Scientist: A binder at this site on coenzyme PQQ synthesis protein D (PqqD), from Bacteroidota, faces strands and helices that mix exposed backbone, oily side chains and charges. Any polar group it covers loses water and needs another partner.

The target sequence is: MKIREEFKVREMAGEHVIVMPGRGGAADMTRIVSLNPSSMYLWEKLRGREFTAADAALLLTERYEVDADTARKDAGRWIASLAECGIVEE

The starting nanobody is: EVQLVESGGRLVRTGGSLRLSCAASGRTSGVYKIGWFRQAPGKEREVVAAIYLRSGKTWHADFVKGRFTISRDNAKNTVYLQMNSLKPEDTAVYYCAAWERVGPNDLELYWGQGTQVTVSS

A model of the two together, with the target as the first chain:
């Protein structure tokens, strides 16, 4: 799976966000996906490459004090949430 | 739903000062941050300043630090933007915005109608 290239992370008022595409090519400033620090870490490591849920889970265990089972669940939830809004593609 | 009404925008001279007001009303239970954006002709809407409602912590964009100050009147549920040392490049429509958390990673932004600030040379 891969993060779609058209999505970019912006800093907005001290938070990291993805602004969803809107009408007329402008960003839709009414709907925002927020990225907490672990989401930003995965984003920075995985953008621009093909990856699996296992790759994301391994990255979480390399940075955080989290067991492998929890990391797999968290990575799966991260992928599912981004896929639901069309940010991640297979 | 939250409703935001801006006021205070007008014509001022370079070096002048102006205070914008944003009155928030309606359902505010999910709103955690209120702030100001601006949009100059032909430019993208950009965030200027924000205040966290629980902590009172503030954030200001680098291009306005030392000149603009966001504040909140707890009694009136009103957020202010004090703008000092105004420059012609501060000319824009200023929008009040509210951040509402609607899911674990999902935010919605609510917008006021905007108030025009014009800084003349």
């Amino acid at each position: 799976m891969k993060i779609r290239e058209e999505f970019k992370v912006r800093e907005m008022a001290g938070e990291h966000v993805i602004v969803m595409p809107g009408r007329g090519g402008a960003a839709d400033m009414t709907r925002i996906v927020s990225l907490n620090p672990s989401s930003m870490y995965l984003w920075e490591k995985l953008r621009g490459r093909e990856f699996t849920a296992a790759d994301a889970a391994l990255l979480l265990t390399e940075r955080y004090e989290v067991d492998a089972d929890t990391a797999r669940k968290d990575a799966g939830r991260w992928i599912a949430s981004l896929a639901e809004c069309g940010i991640v593609e297979e | 739903e939250v409703q935001l009404v801006e006021s205070g925008g007008r014509l001022v001279r370079t070096g002048g000062s102006l205070r914008l007001s944003c009155a928030a009303s309606g359902r505010t239970s999910g709103v955690y941050k209120i702030g100001w954006f601006r949009q100059a002709p032909g430019k993208e809407r950009e965030v200027v300043a924000a205040i966290y409602l629980r902590s009172g912590k503030t954030w200001h964009a680098d291009f306005v630090k030392g000149r603009f100050t966001i504040s909140r009147d707890n009694a009136k549920n009103t957020v202010y933007l004090q703008m000092n040392s105004l420059k012609p490049e501060d000319t824009a429509v200023y929008y009040c915005a509210a951040w509402e958390r609607v899911g674990p990673n999902d935010l919605e932004l609510y917008w006021g109608q905007g108030t025009q600030v014009t800084v003349s040379s």

How do they meet?

Colleague: Every structure and binding outcome here is computed, not measured. Numbering runs sequentially along each chain, with no antibody scheme. The binder's CDR3 loop pairs its backbone with target Thr30, Ile32 and Ser34, while CDR1 and CDR2 gather around target Ala13 and Glu15.

Scientist: The first trial is Leu107Val in CDR3. The leucine shares a backbone hydrogen bond with target Ile32 and rests against Ile32 and Ser34. What happens?

Colleague: The modelled interaction gets stronger, and Val107 is carried forward. It keeps the bond and packing with Ile32 but leaves Ser34, while binder Leu109 gains packing against target Thr30. A compact, beta-branched residue probably suits this strand-like stretch.

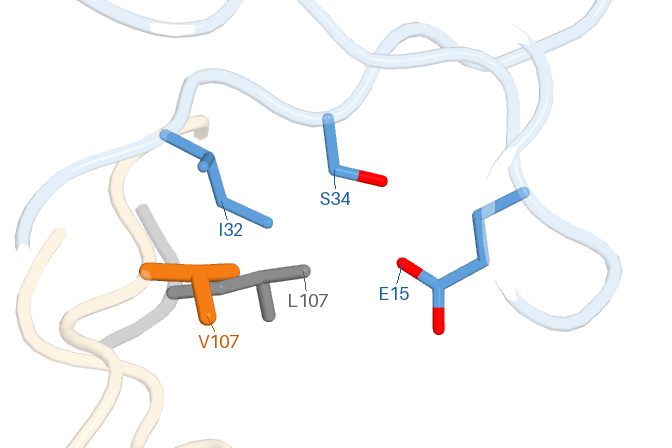
Leu107Val beside target Ile32 and Ser34, with the old side chain gray, the new one orange and target residues blue. These views use one predicted model apiece and draw its polar contacts as dashes; the discussion ignores those that don't recur across predictions.

Scientist: What about Val107Trp, replacing that valine against target Ile32?

Colleague: The modelled interaction gets much weaker, so valine stays. No reliable pose emerges. The bulky indole may not fit where the backbones draw together.

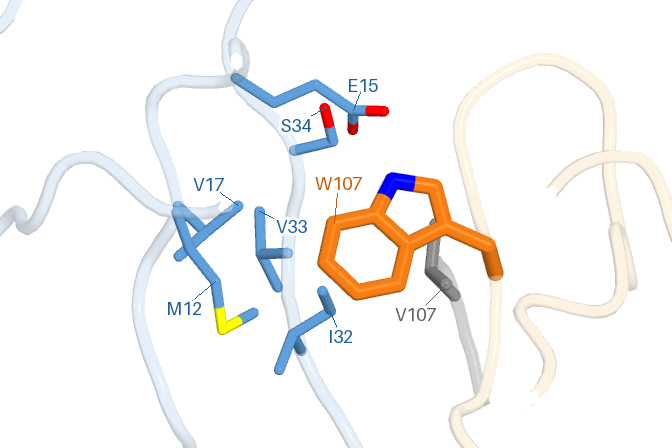
Val107Trp laid onto the earlier pose, near target Ile32, Val33 and Ser34.

Scientist: In CDR1, Lys33 forms a salt bridge with target Glu15 and a hydrogen bond to the backbone of target Ala13. How does Lys33Tyr fare?

Colleague: It leaves the modelled interaction far weaker, with no trustworthy placement. Tyrosine lacks the positive charge that probably anchors this loop to Glu15.

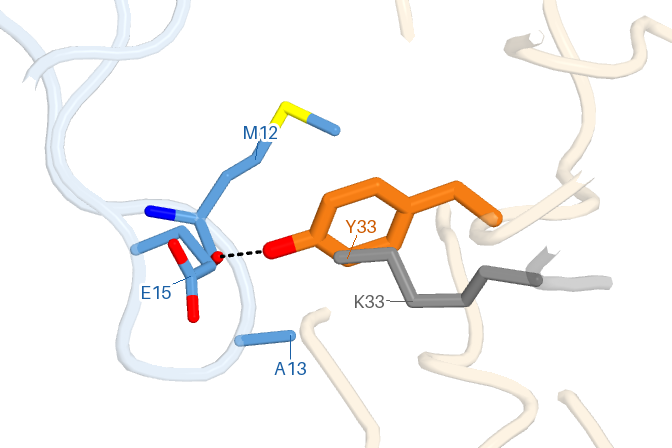
Lys33Tyr with target Met12, Ala13 and Glu15.

Scientist: CDR3's Leu109 lies against target Met29, Thr30 and Ile32, its backbone bonded to Thr30. And Leu109Asp?

Colleague: The modelled interaction weakens sharply. The pose is uncertain, but putting a carboxylate against methionine and isoleucine would likely strip away its water with little in return.

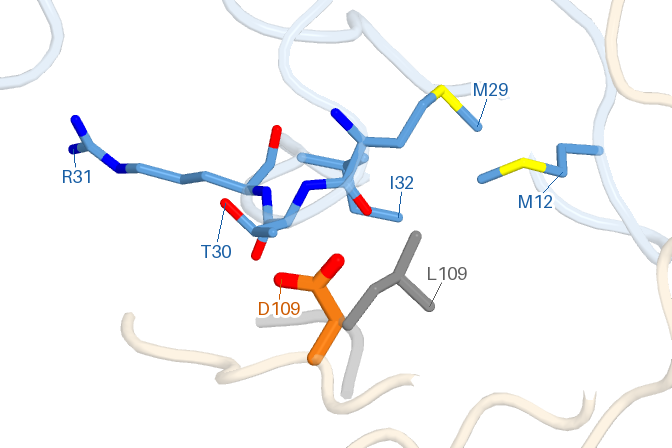
Leu109Asp laid onto the earlier pose, near target Met29, Thr30 and Ile32.

Scientist: Next is Tyr32Ser + Trp59Met. In CDR1, Tyr32 touches and hydrogen-bonds to target Glu15; in CDR2, Trp59 covers target Ala13 and Gly14.

Colleague: Together they make the modelled interaction much weaker, and the new contacts cannot be assigned. Losing broad aromatic surfaces could explain it, though this trial cannot divide the blame.

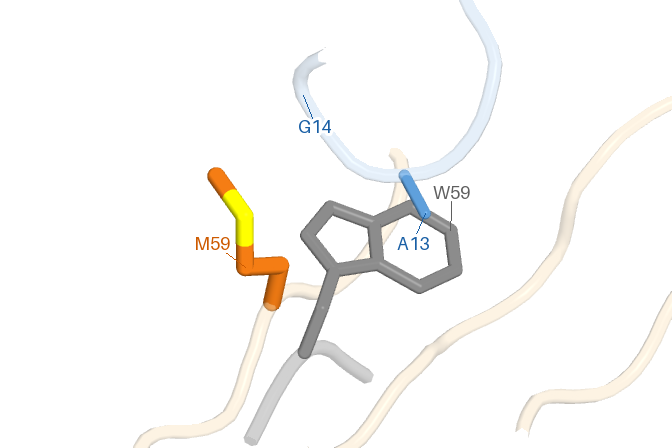
Trp59Met with target Ala13 and Gly14.

Scientist: Tyr32Asn + Leu109Tyr changes the same partner of target Glu15, plus the leucine against target Met29, Thr30 and Ile32. The result?

Colleague: A far weaker modelled interaction, without a dependable pose. Asparagine may fall short of Glu15, or tyrosine may crowd the leucine's space, or both.

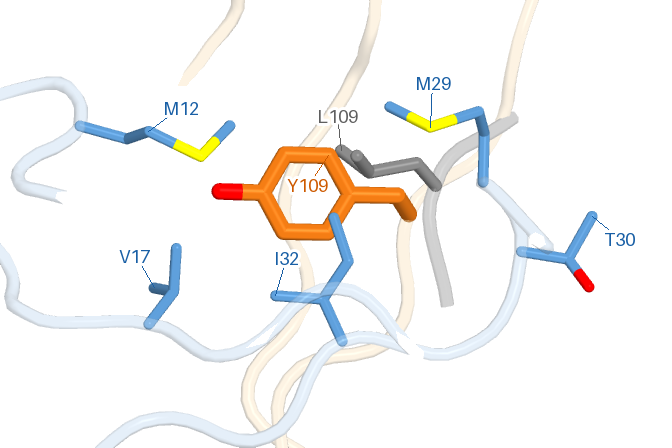
Leu109Tyr with target Met29, Thr30 and Ile32.

Scientist: How about Lys33Trp, at the lysine that bonds to target Ala13 and Glu15?

Colleague: The modelled interaction gets much weaker, and the binder's placement is unresolved. Like tyrosine, tryptophan adds bulk and removes charge, which suggests this spot favors a slender, positive side chain.

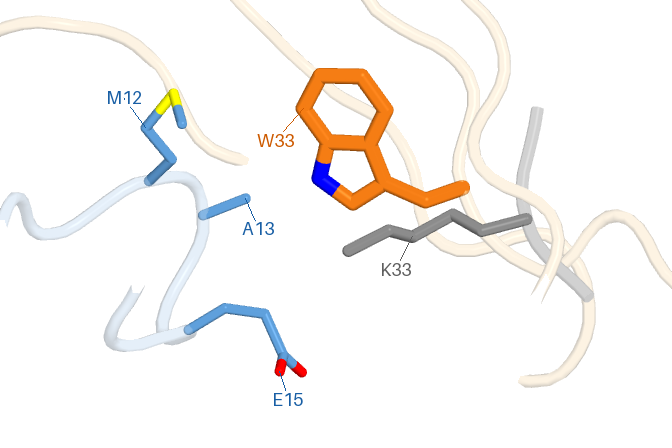
Lys33Trp with target Met12, Ala13 and Glu15.

Scientist: Leu109Asn puts a neutral amide where leucine meets target Met29, Thr30 and Ile32. What follows?

Colleague: Here too the modelled interaction is far weaker, with no reliable pose. Aspartate's charge was therefore probably not the whole problem, since both edits remove hydrophobic surface.

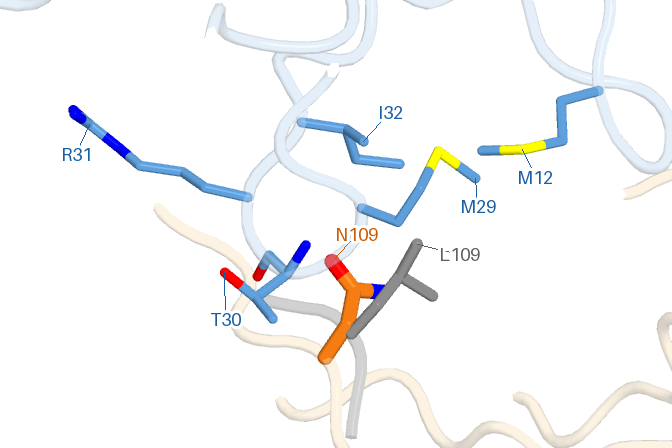
Leu109Asn laid onto the earlier pose, near target Met29, Thr30 and Ile32.

Scientist: And Trp99Ile? That CDR3 tryptophan leans on target Ala13.

Colleague: It weakens the modelled interaction greatly. There is no firm pose to inspect, but isoleucine may be too small to fill the space the indole spans.

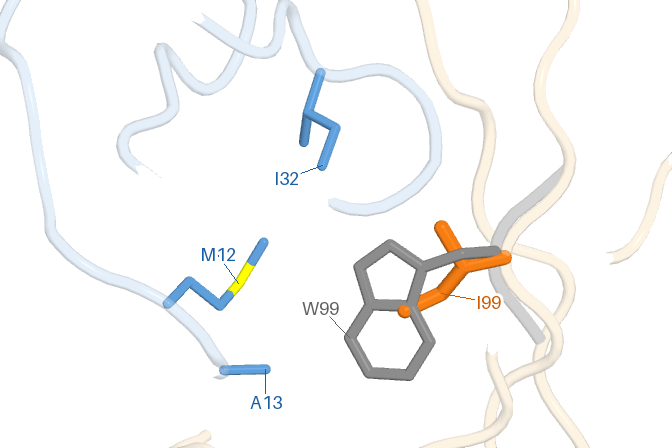
Trp99Ile laid onto the earlier pose, near target Met12, Ala13 and Ile32.

Scientist: The best design so far still carries only Leu107Val. What does Val107Ala + Leu109Ile do? Both old residues touch target Ile32, and the leucine also reaches Met29 and Thr30.

Colleague: The modelled interaction gets weaker, so neither is kept. Their backbone bonds and Ile32 contacts survive, but Ile109 lacks the packing against Met29 and Thr30, and binder Trp111 loses its hydrogen bond to the Met29 backbone. Shape may matter as well as oiliness at 109, although the alanine could also contribute.

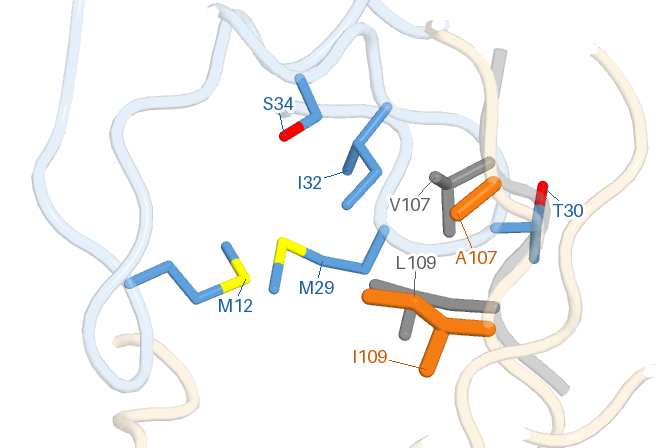
Val107Ala + Leu109Ile with target Met29, Thr30, Ile32 and Ser34.

Scientist: Trp59Asn changes just the CDR2 ring over target Ala13 and Gly14. How does it compare?

Colleague: The modelled interaction comes out weaker, and the pose is unsettled. Alanine and glycine leave the backbone accessible, and a flat indole probably covers it better than a small amide.

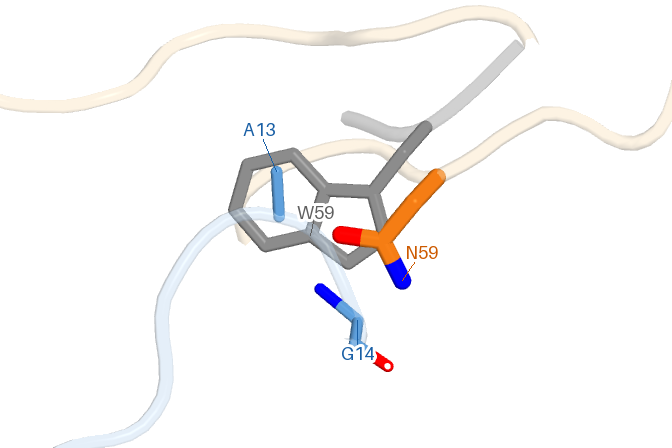
Trp59Asn with target Ala13 and Gly14.

Scientist: In CDR3, Asn105 hydrogen-bonds to target Ser81 and pairs its backbone with target Ser34. What comes of Asn105Leu?

Colleague: The modelled interaction gets much stronger, and Leu105 joins Val107 in the best design so far. The backbone bond remains, and leucine nestles against target Val33, Ser81 and Leu82. Binder Glu108 also gains a salt bridge to target Arg23. Filling this partly oily space between strand and helix seems worth more than the lost hydrogen bond.

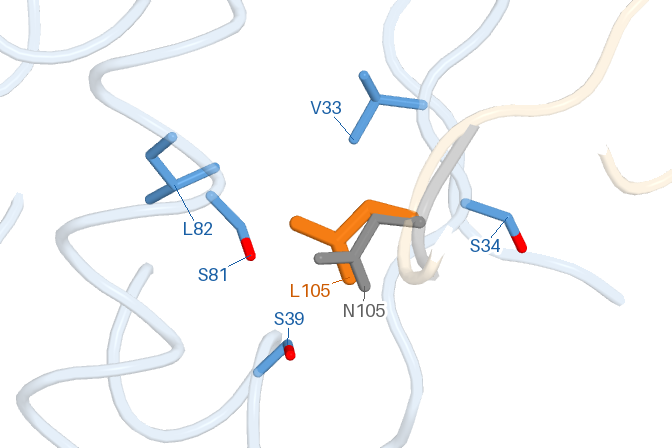
Asn105Leu with target Val33, Ser34, Ser81 and Leu82.

Scientist: With Leu105 in place, Val107Leu restores the starting residue where valine touches and bonds to target Ile32. What now?

Colleague: The modelled interaction becomes far weaker, so Val107 remains. Leucine keeps the Ile32 contacts and touches target Ser34 again, but the bridge from binder Glu108 to target Arg23 disappears. The longer side chain may shift its neighbours, so an added contact need not be a gain.

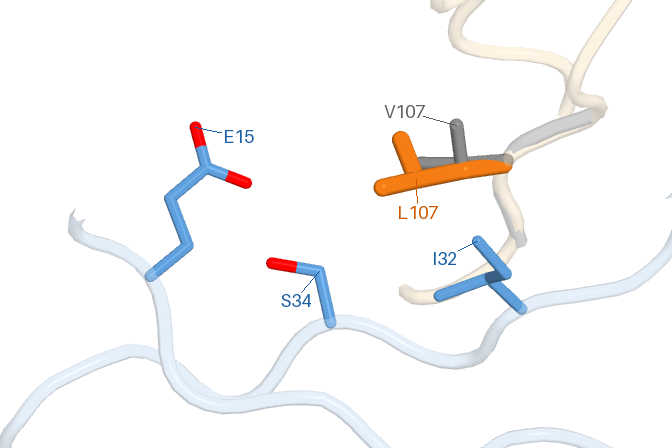
Val107Leu with target Glu15, Ile32 and Ser34.

Scientist: Tyr52Phe removes the hydroxyl from a CDR2 residue that hydrogen-bonds to target Glu15. Which way does it go?

Colleague: Toward a weaker modelled interaction. The ring touches Glu15 without bonding to it. Binder Glu108 also loses target Arg23, and binder Leu109 loses target Met29. A nonpolar ring beside a carboxylate may screen it from water while offering no replacement partner.

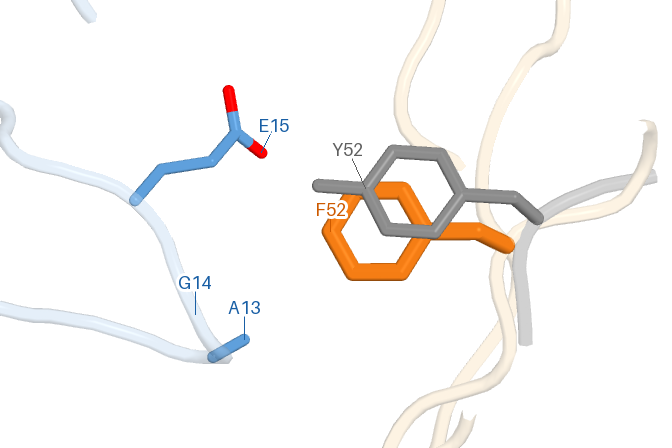
Tyr52Phe with target Ala13, Gly14 and Glu15.

Scientist: Consider Leu105Tyr + Val107Met. The leucine sits against target Val33, Ser81 and Leu82, and the valine against target Ile32.

Colleague: The modelled interaction is much weaker, and no convincing pose forms. Both replacements are larger and might pry the paired backbones apart, but their effects cannot be separated.

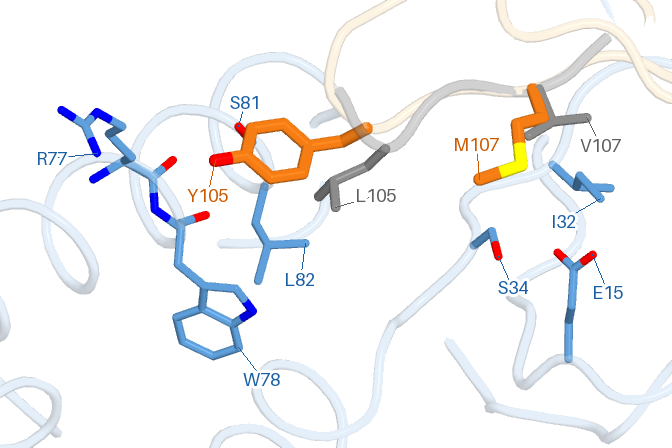
Leu105Tyr + Val107Met laid onto the earlier pose, near target Ile32, Ser34, Ser81 and Leu82.

Scientist: What about Tyr52Glu + Glu108Asp? Tyr52 bonds to target Glu15, and Glu108, in CDR3, forms the salt bridge with target Arg23.

Colleague: The modelled interaction gets stronger, and both edits are carried forward. Yet Glu52 has no persistent target contact, Asp108 only grazes target Arg23, Thr30 and Arg31, and binder Trp59 loses target Gly14. The contacts do not explain the gain, and neither edit can take the credit alone.

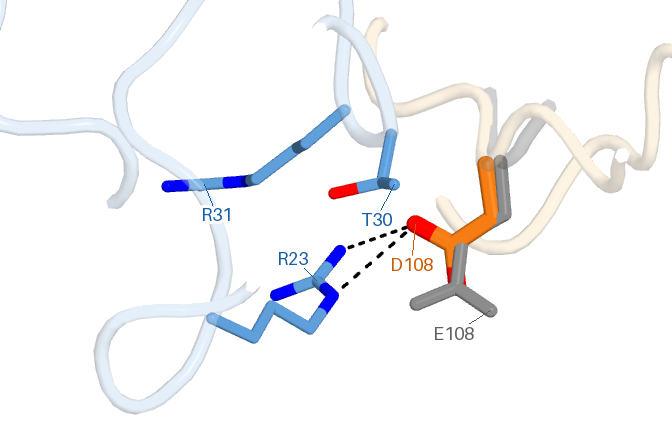
Glu108Asp with target Arg23, Thr30 and Arg31.

Scientist: Now Leu109Tyr comes by itself, replacing the leucine against target Met29, Thr30 and Ile32.

Colleague: That makes the modelled interaction far weaker, with the placement in doubt. The ring is probably too large or rigid. Taken with aspartate and asparagine, it suggests a preference for a medium-sized aliphatic side chain.

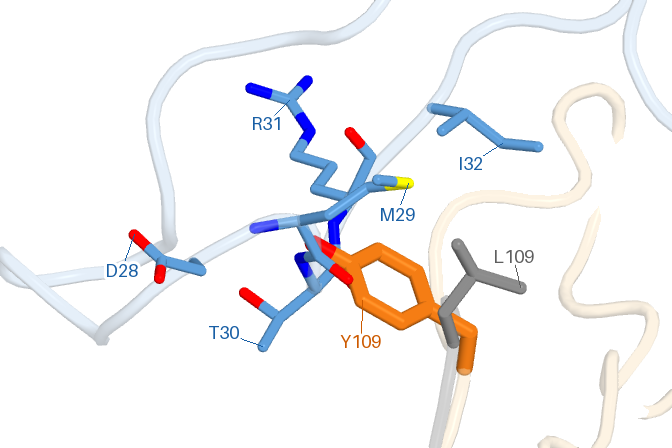
Leu109Tyr laid onto the earlier pose, near target Met29, Thr30 and Ile32.

Scientist: CDR3's Asp106 has a salt bridge with target Arg31. What does Asp106Ile give?

Colleague: A stronger modelled interaction, so Ile106 is kept. It lies against Arg31 and the target helix at Ser81, Glu84 and Cys85, while binder Asp108 takes over the bridge to Arg31. Binder Leu105 trades target Leu82 for Trp78. The likely benefit is added packing with the arginine still paired, and removing a negative charge near Glu84 may help.

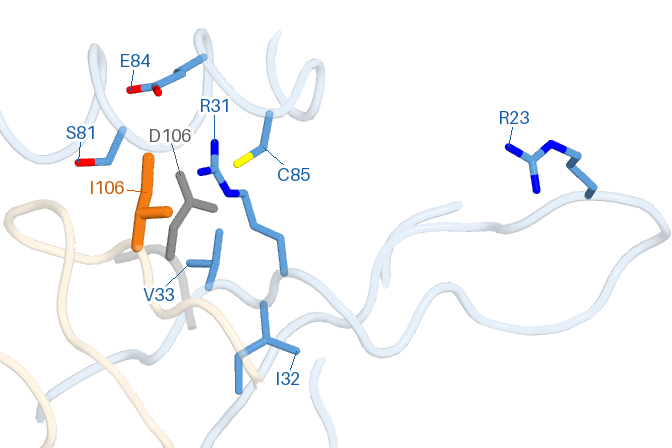
Asp106Ile with target Arg31, Ser81, Glu84 and Cys85.

Scientist: And Val107Ala on its own, trimming the side chain against target Ile32?

Colleague: The modelled interaction gets weaker, and valine stays. Alanine retains the backbone bond and still touches Ile32, and binder Trp59 regains target Gly14, so no lost contact accounts for it. Alanine may simply bury less surface and favor an extended backbone less.

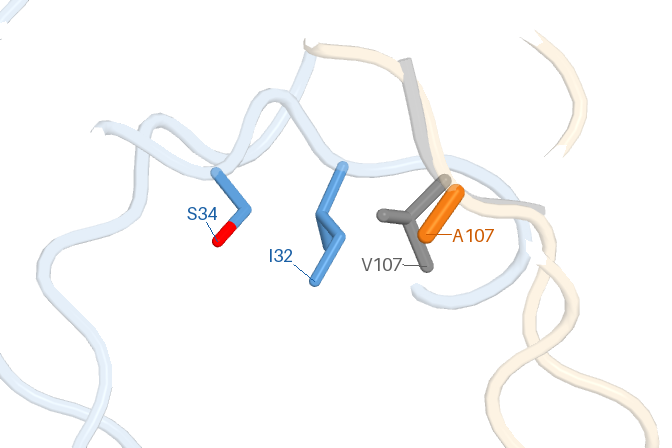
Val107Ala with target Ile32 and Ser34.

Scientist: Which design ranks highest overall?

Colleague: The one carrying Tyr52Glu + Asn105Leu + Asp106Ile + Leu107Val + Glu108Asp. Its modelled interaction is much stronger than the starting design's, and its interface is predicted with confidence.

Its sequence is: EVQLVESGGRLVRTGGSLRLSCAASGRTSGVYKIGWFRQAPGKEREVVAAIELRSGKTWHADFVKGRFTISRDNAKNTVYLQMNSLKPEDTAVYYCAAWERVGPLIVDLYWGQGTQVTVSS

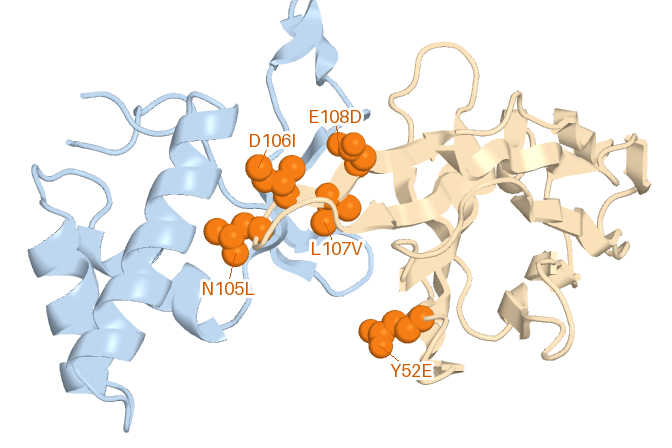
The whole final complex, with the target pale blue, the binder pale orange and side chains that differ from the start as orange spheres.

Scientist: So what does this target want from a binder?

Colleague: The predictions favor a CDR3 that pairs its backbone with target Thr30, Ile32 and Ser34 and carries well-fitted aliphatic side chains. That means leucine at 105 and isoleucine at 106 toward the helix, valine at 107 against Ile32, and leucine at 109 beside target Met29. Among them, binder Asp108 supplies a negative partner for target Arg31.

Around target Met12 to Glu15, they favor keeping the binder's positive Lys33 and the broad rings of Trp59 and Trp99. Binder Tyr32 also bonds to Glu15, though it is never edited alone, while Tyr52 can give way to glutamate, at least alongside Glu108Asp.

In the binder, the predictions argue against aromatics at 33, small replacements for those tryptophans, phenylalanine at 52, polar or aromatic residues at 109, and going either larger or smaller than valine at 107.